Engineer: The target is a cold-shock domain (CSD) protein from Limosilactobacillus, possibly just one domain of it: MNKMIGTVKNYDAAKGWGFITIKDEGDVFVHSRGIEKSSRRFMRPGAKVQLVVIPGARSKQAAHVRVIQ

The starting binder is a 122-residue nanobody, numbered sequentially along its chain: QVQLVESGGGLVQPGGSLRLSCAASGFTFSKFALTWVRQAPGKGPEWIADIWPDGESYRDDSTKGRFTISRDNAKNTLYLQMTSLKPEDTALYYCTAAQFDFRRPRVIKDYRGPGTQVTVSS

Structure prediction before any mutation:
């Protein structure tokens, strides 16, 4: 799978979803299920993440999201 | 004019069951993604489950098998069926409703109810 770098646009832990901005892909939907558990508490606007983009039922979505330092 | 009103909470013994309801008005219910969230005293909010306009639903792994989300678009009502309740399930449970634009992916509308208290105690 092609791993990419993105920047968290927003993430609402209470709702379990948000969006990640990826250069040349635009904004991509992320559900909490697509975020590694250890990274979920670090999903803040501006955080840098490593991810893959996969097909989703409604649109492309982020998967295997990991916050990177 | 938008309302989300939760009900069905209360005091229940460990091992018991509850069915929570979230009655909605003032928006086109069938077009919204609906979510159950809980918040225990001194803790941050915790996503439990959501259900989408296409009928797909997702649950947090920690409640897998005990909680079931469903929606009835004819009654504008969201449900959470809770079984095998434990003291750690004690929390304020509330629903949210969100409408997405997936072509320019963003949230268009986003609503939240005041919640219903669930207390699991012997």
């Amino acid at each position: 799978m092609n791993k990419m770098i993105g920047t968290v646009k927003n993430y609402d832990a209470a709702k379990g979803w948000g969006f990640i901005t990826i250069k040349d892909e635009g904004d991509v939907f992320v559900h909490s299920r697509g975020i590694e558990k250890s990274s979920r508490r670090f999903m803040r606007p501006g955080a840098k993440v490593q991810l893959v983009v996969i097909p989703g039922a409604r649109s492309k979505q982020a998967a295997h999201v990991r916050v990177i330092q | 004019q938008v309302q989300l009103v939760e009900s069905g909470g209360g005091l229940v013994q460990p091992g018991g069951s509850l069915r929570l309801s979230c009655a909605a008005s003032g928006f086109t219910f069938s077009k919204f993604a609906l979510t159950w969230v809980r918040q225990a005293p001194g803790k941050g909010p915790e996503w439990i489950a959501d259900i989408w306009p296409d009928g797909e639903s997702y649950r947090d792994d920690s409640t897998k098998g005990r909680f079931t989300i469903s929606r009835d678009n004819a009654k504008n009502t969201l449900y959470l069926q809770m079984t095998s309740l434990k003291p750690e399930d004690t929390a304020l449970y509330y629903c949210t409703a969100a409408q997405f634009d997936f072509r320019r992916p963003r949230v268009i509308k986003d609503y939240r109810g005041p919640g219903t208290q669930v207390t699991v105690s012997s």

Where does it sit on the target?

Analyst: It covers a strand surface bearing the target's W17, F19, F29 and H31, bordered by positive side chains, including K15 and R58 in loops and R33 in a helix. All structures and outcomes here are computed predictions, untested by experiment.

Engineer: The starting design is the current lead. What is the net effect of W52->F in CDR2?

Analyst: A large predicted loss in binding. W52 lies against the target's F29 and R58, and the variant has no reliable pose. Phenylalanine is still aromatic, but may be too small to span both neighbours.

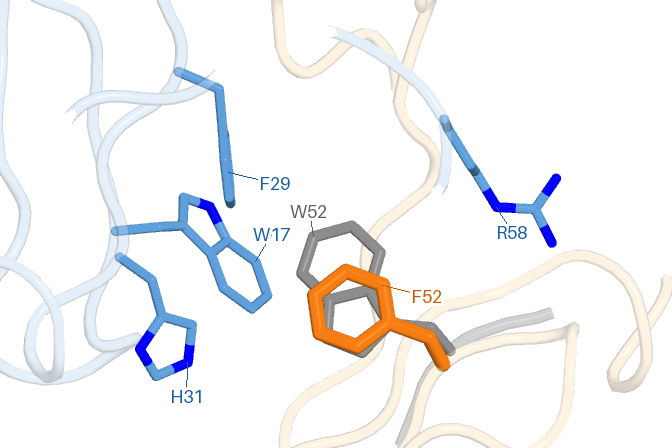
W52->F is shown with the old side chain in gray, the new one in orange, and target residues W17, F29, H31 and R58 in blue. Dashes in these pictures mark polar contacts in a single prediction; the text follows the consensus of the predictions, so the two can differ.

Engineer: Which direction does binding move with V107->Q in CDR3?

Analyst: Downward, in the prediction. V107 rests on the target's W17, and with glutamine the nanobody's placement becomes uncertain. A polar amide probably suits that ring less than a compact hydrophobic group does.

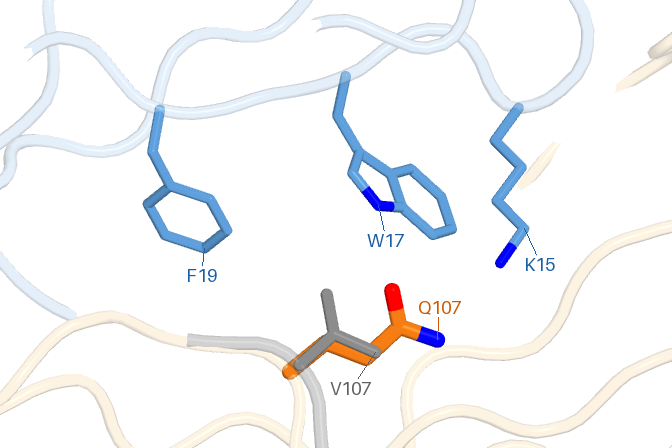
V107->Q is shown beside target residues K15, W17 and F19.

Engineer: Rank Y58->Q plus D110->W against the current lead.

Analyst: The lead is predicted to bind far more strongly. Its Y58, in CDR2, contacts the target's H31 and R33, while D110, in CDR3, forms a salt bridge with the target's K15. The variant gives up both that ring and that charge and has no dependable pose, so the blame cannot be divided.

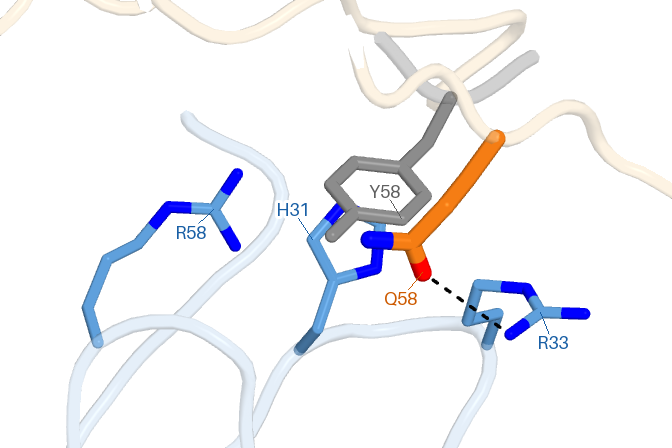
Y58->Q is shown with target residues H31, R33 and R58.

Engineer: What is the net result of W52->I?

Analyst: A large loss in computed binding, with no clear placement. Isoleucine is hydrophobic but lacks the flat face that tryptophan offers the target's F29 and R58. Together with phenylalanine, it suggests that a broad ring matters here.

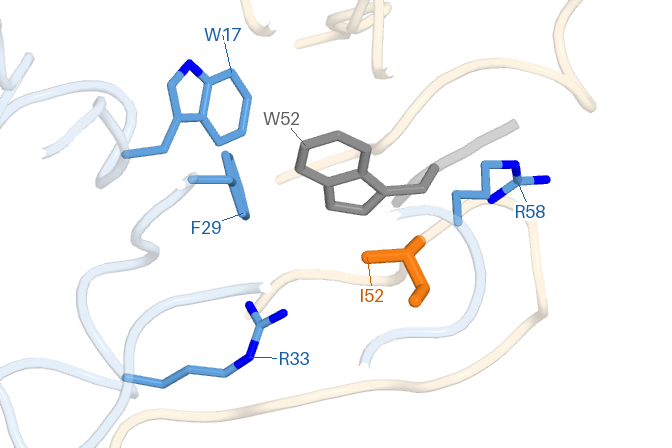
W52->I is shown among target residues W17, F29, R33 and R58.

Engineer: Which way does binding go with W52->F and F102->E together?

Analyst: Predicted binding goes down. In the lead, W52 meets the target's F29 and R58, and F102 in CDR3 meets its R58 and S59, so both mutations alter the packing around one arginine. No trustworthy pose emerges, and the contacts don't explain why the loss is milder than with W52->F alone.

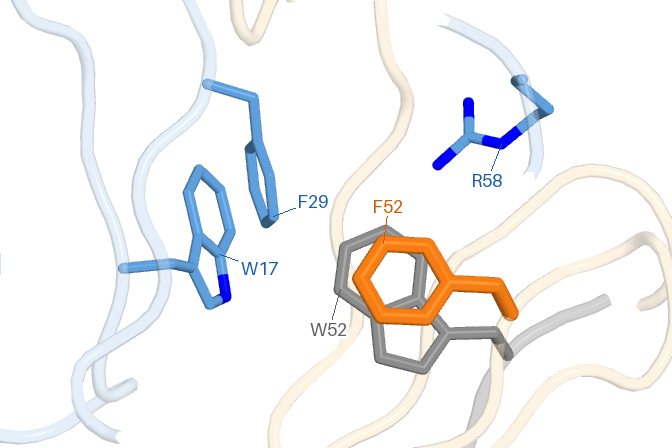
W52->F is shown near target residues W17, F29 and R58.

Engineer: Which binds more strongly, D110->M or the current lead?

Analyst: The lead, by a wide predicted margin. Methionine cannot reproduce the salt bridge to the target's K15, and the variant cannot be placed with confidence. This single mutation points to the negative charge as important.

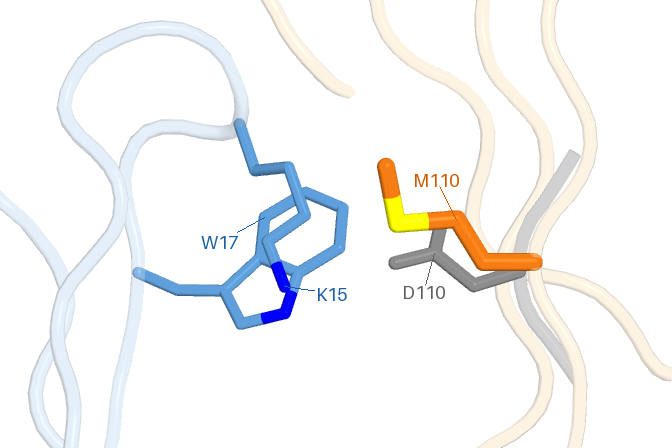
D110->M is shown with target residues K15 and W17.

Engineer: What is the net effect of F102->Q?

Analyst: A loss in modelled binding. The ring that lies along the target's R58 and S59 is gone, and the pose is uncertain. Arginine's flat guanidinium group pairs well with aromatic faces, which an amide may replace poorly.

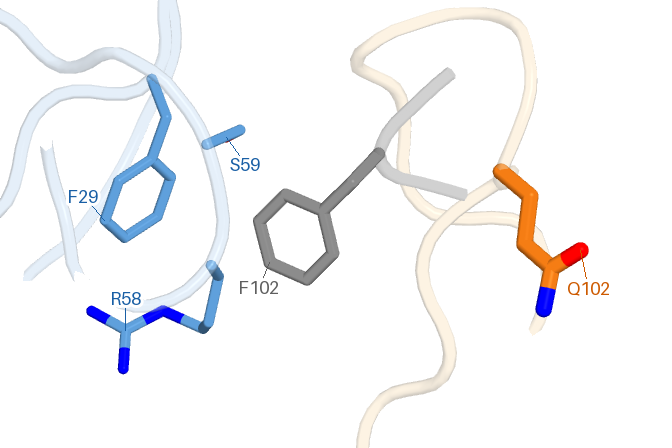
F102->Q is shown beside target residues F29, R58 and S59.

Engineer: Where does binding move with P105->Y and D110->Q, both in CDR3?

Analyst: Sharply downward, as computed, with no settled pose. P105 sits against the target's F19, and neutral glutamine cannot keep D110's salt bridge to the target's K15. The lost charge could be enough to explain this, so tyrosine's own effect is unknown.

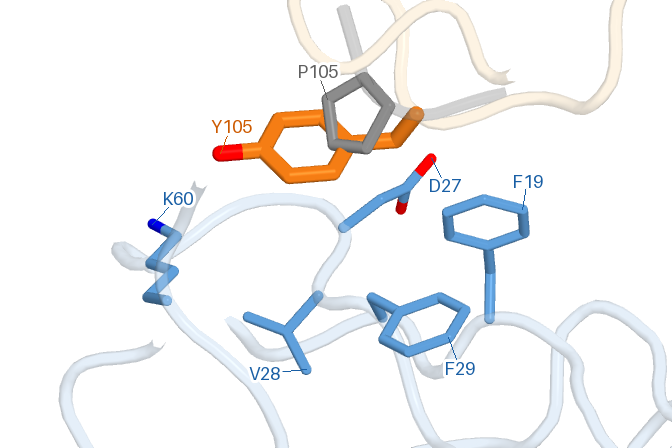
P105->Y is shown with target residues F19, D27, V28, F29 and K60.

Engineer: How does V107->G rank against the current lead?

Analyst: The lead is expected to bind far more strongly. Glycine removes the side chain that touches the target's W17 and may loosen CDR3 as well. The variant's placement is unresolved, but both mutations here suggest a need for hydrophobic contact.

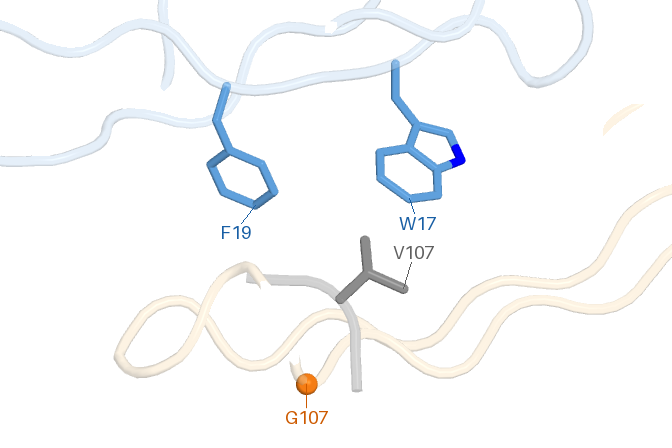
V107->G is shown near target residues W17 and F19.

Engineer: What does F100->M in CDR3 do on balance?

Analyst: Predicted binding is about the same. F100 contacts the target's W17, F19 and F29. Methionine keeps W17 and F29 but loses F19, while the binder's F102 gains contact with F29. A flexible hydrophobic side chain seems an adequate substitute, though the mutation is not carried forward.

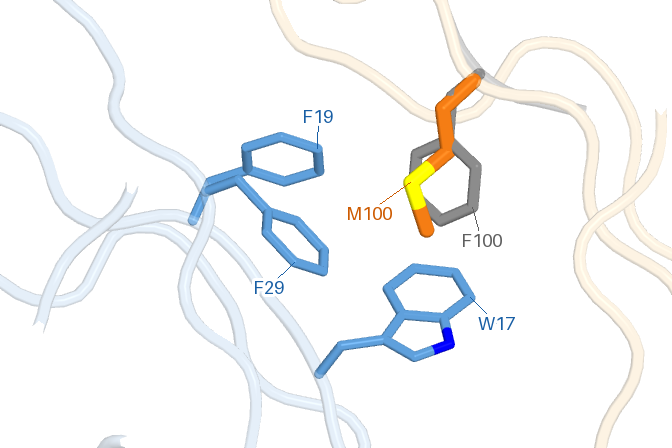
F100->M is shown among target residues W17, F19 and F29.

Engineer: Which direction does F102->E take binding on its own?

Analyst: Downward, by prediction. An acid might seem a natural partner for the target's R58, but no reliable pose supports such a pairing. The ring's contact with the target's R58 and S59 appears more useful than a charge.

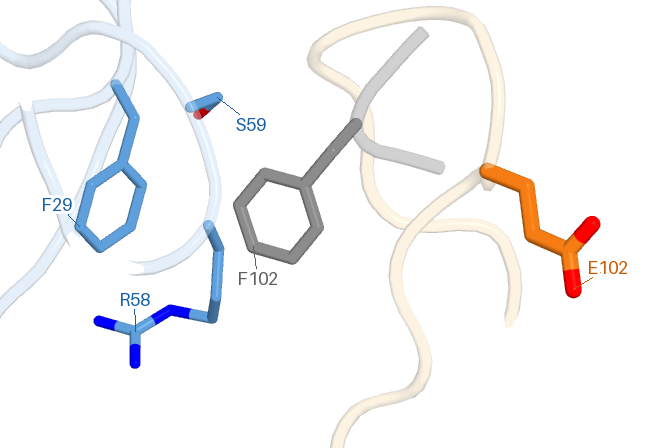
F102->E is laid onto the earlier design's pose beside target residues F29, R58 and S59.

Engineer: Rank F100->P with F102->E against the current lead.

Analyst: The lead's modelled binding is much stronger. The variant loses the rings facing the target's aromatic patch and R58, and has no convincing placement. Since it fares worse than F102->E alone, proline probably adds harm, perhaps by covering less surface or constraining the backbone.

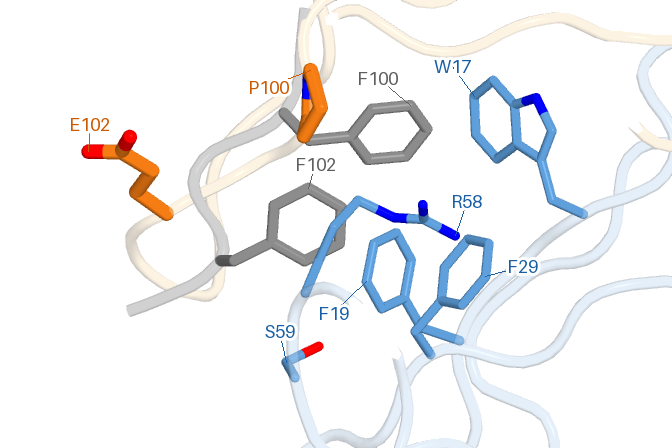
F100->P and F102->E are laid onto the earlier design's pose with target residues W17, F19, F29, R58 and S59.

Engineer: What is the net effect of F102->D?

Analyst: A predicted loss in binding, again with an uncertain pose. Like glutamate and glutamine, aspartate offers the target's R58 and S59 a polar group in place of a ring, which suggests the missing ring is the shared problem.

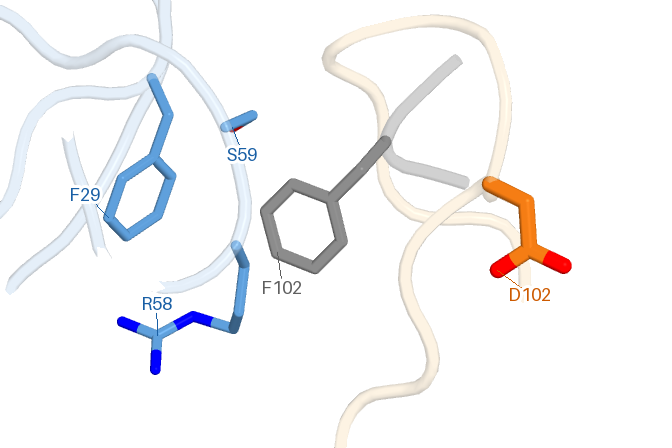
F102->D is laid onto the earlier design's pose near target residues F29, R58 and S59.

Engineer: Which way does binding move with Y58->H and D110->E?

Analyst: Upward in the prediction, and this variant becomes the current lead. H58 keeps tyrosine's contacts with the target's H31 and R33. E110 keeps the salt bridge to the target's K15 and also reaches its W17, plausibly through the extra methylene. In the framework, W47 trades contact with the target's K15 for A14, and the binder's D60 loses a salt bridge to the target's R40. Neither mutation appears alone, so neither can take the credit.

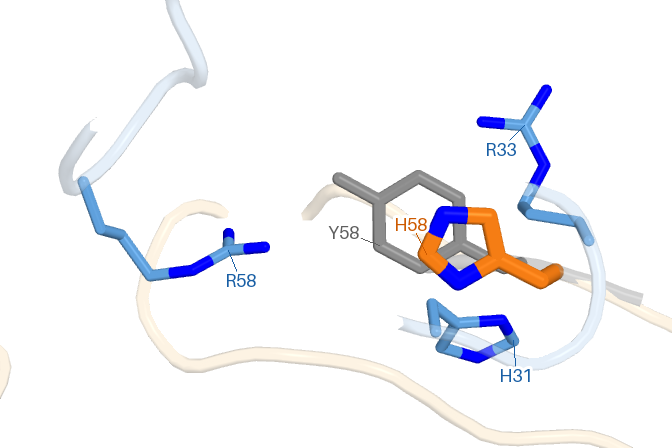
Y58->H is shown with target residues H31, R33 and R58.

Engineer: Add A33->L in CDR1. How does that rank against the current lead?

Analyst: The variant is predicted to bind far more strongly and takes over as lead. A33 has no steady target contact, and leucine only grazes the target's W17. The binder's A98 also regains a W17 contact present in the starting design. Those small changes don't account for so large a gain, though leucine might help brace the neighbouring loops.

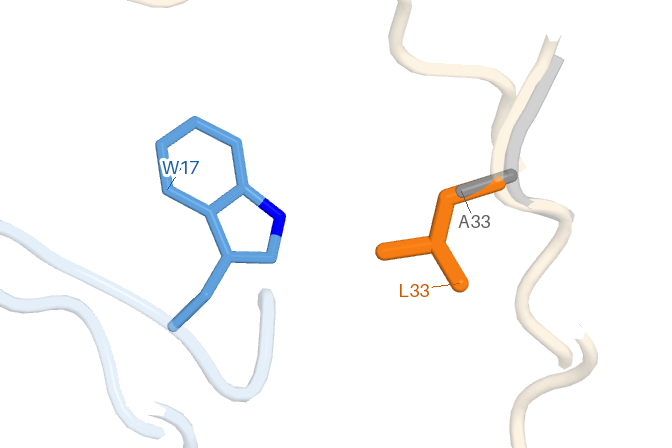
A33->L is shown beside target residue W17.

Engineer: What is the net effect of D50->N in CDR2?

Analyst: A large loss in predicted binding, so D50 stays. It sits against the target's H31 and hydrogen-bonds to it, whereas the variant has no reliable pose. Asparagine is nearly the same size, but removes the charge and swaps an acceptor oxygen for a donor group, which may spoil the pairing with histidine.

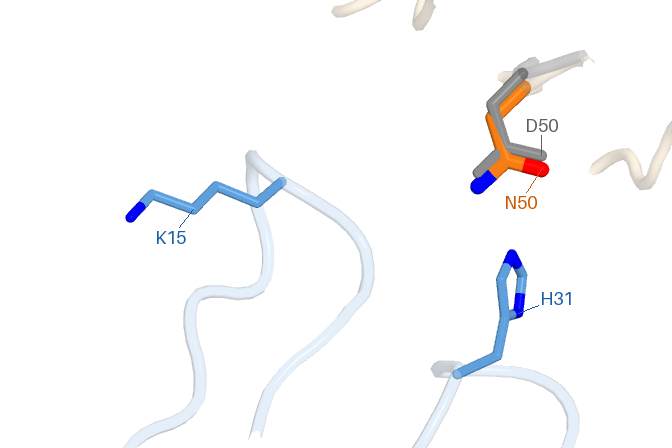
D50->N is shown with target residues K15 and H31.

Engineer: Which design is best overall?

Analyst: The one carrying A33->L, Y58->H and D110->E, with a confidently modelled interface and far better predicted binding than the start: QVQLVESGGGLVQPGGSLRLSCAASGFTFSKFLLTWVRQAPGKGPEWIADIWPDGESHRDDSTKGRFTISRDNAKNTLYLQMTSLKPEDTALYYCTAAQFDFRRPRVIKEYRGPGTQVTVSS

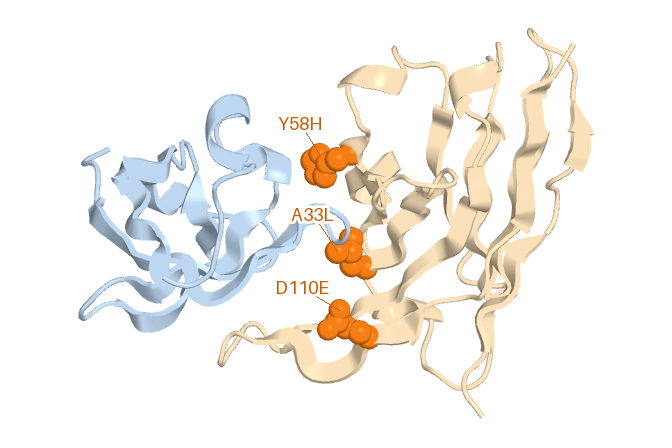
The whole final complex is shown with the target in pale blue, the binder in pale orange, and side chains that differ from the start as orange spheres.

Engineer: What does this target want from a binder?

Analyst: The predictions favor hydrophobic cover over the target's W17, F19 and F29, supplied by the binder's A98, F100, P105 and V107, with methionine tolerated at 100. They also favor leucine at binder position 33, despite its slight contact. The target's R58 is best met by the rings of W52 and F102, with salt bridges from the binder's D54 and E56, although no variant probes those two acids.

For the target's H31, they favor aspartate at binder position 50, with a ring at 58 alongside. For the target's K15, they favor an acid at 110, and the best combination seen is H58 with E110. They argue against shrinking W52, neutralizing position 50 or 110, placing proline at 100, putting an acid or amide at 102, or replacing V107 with glycine or glutamine.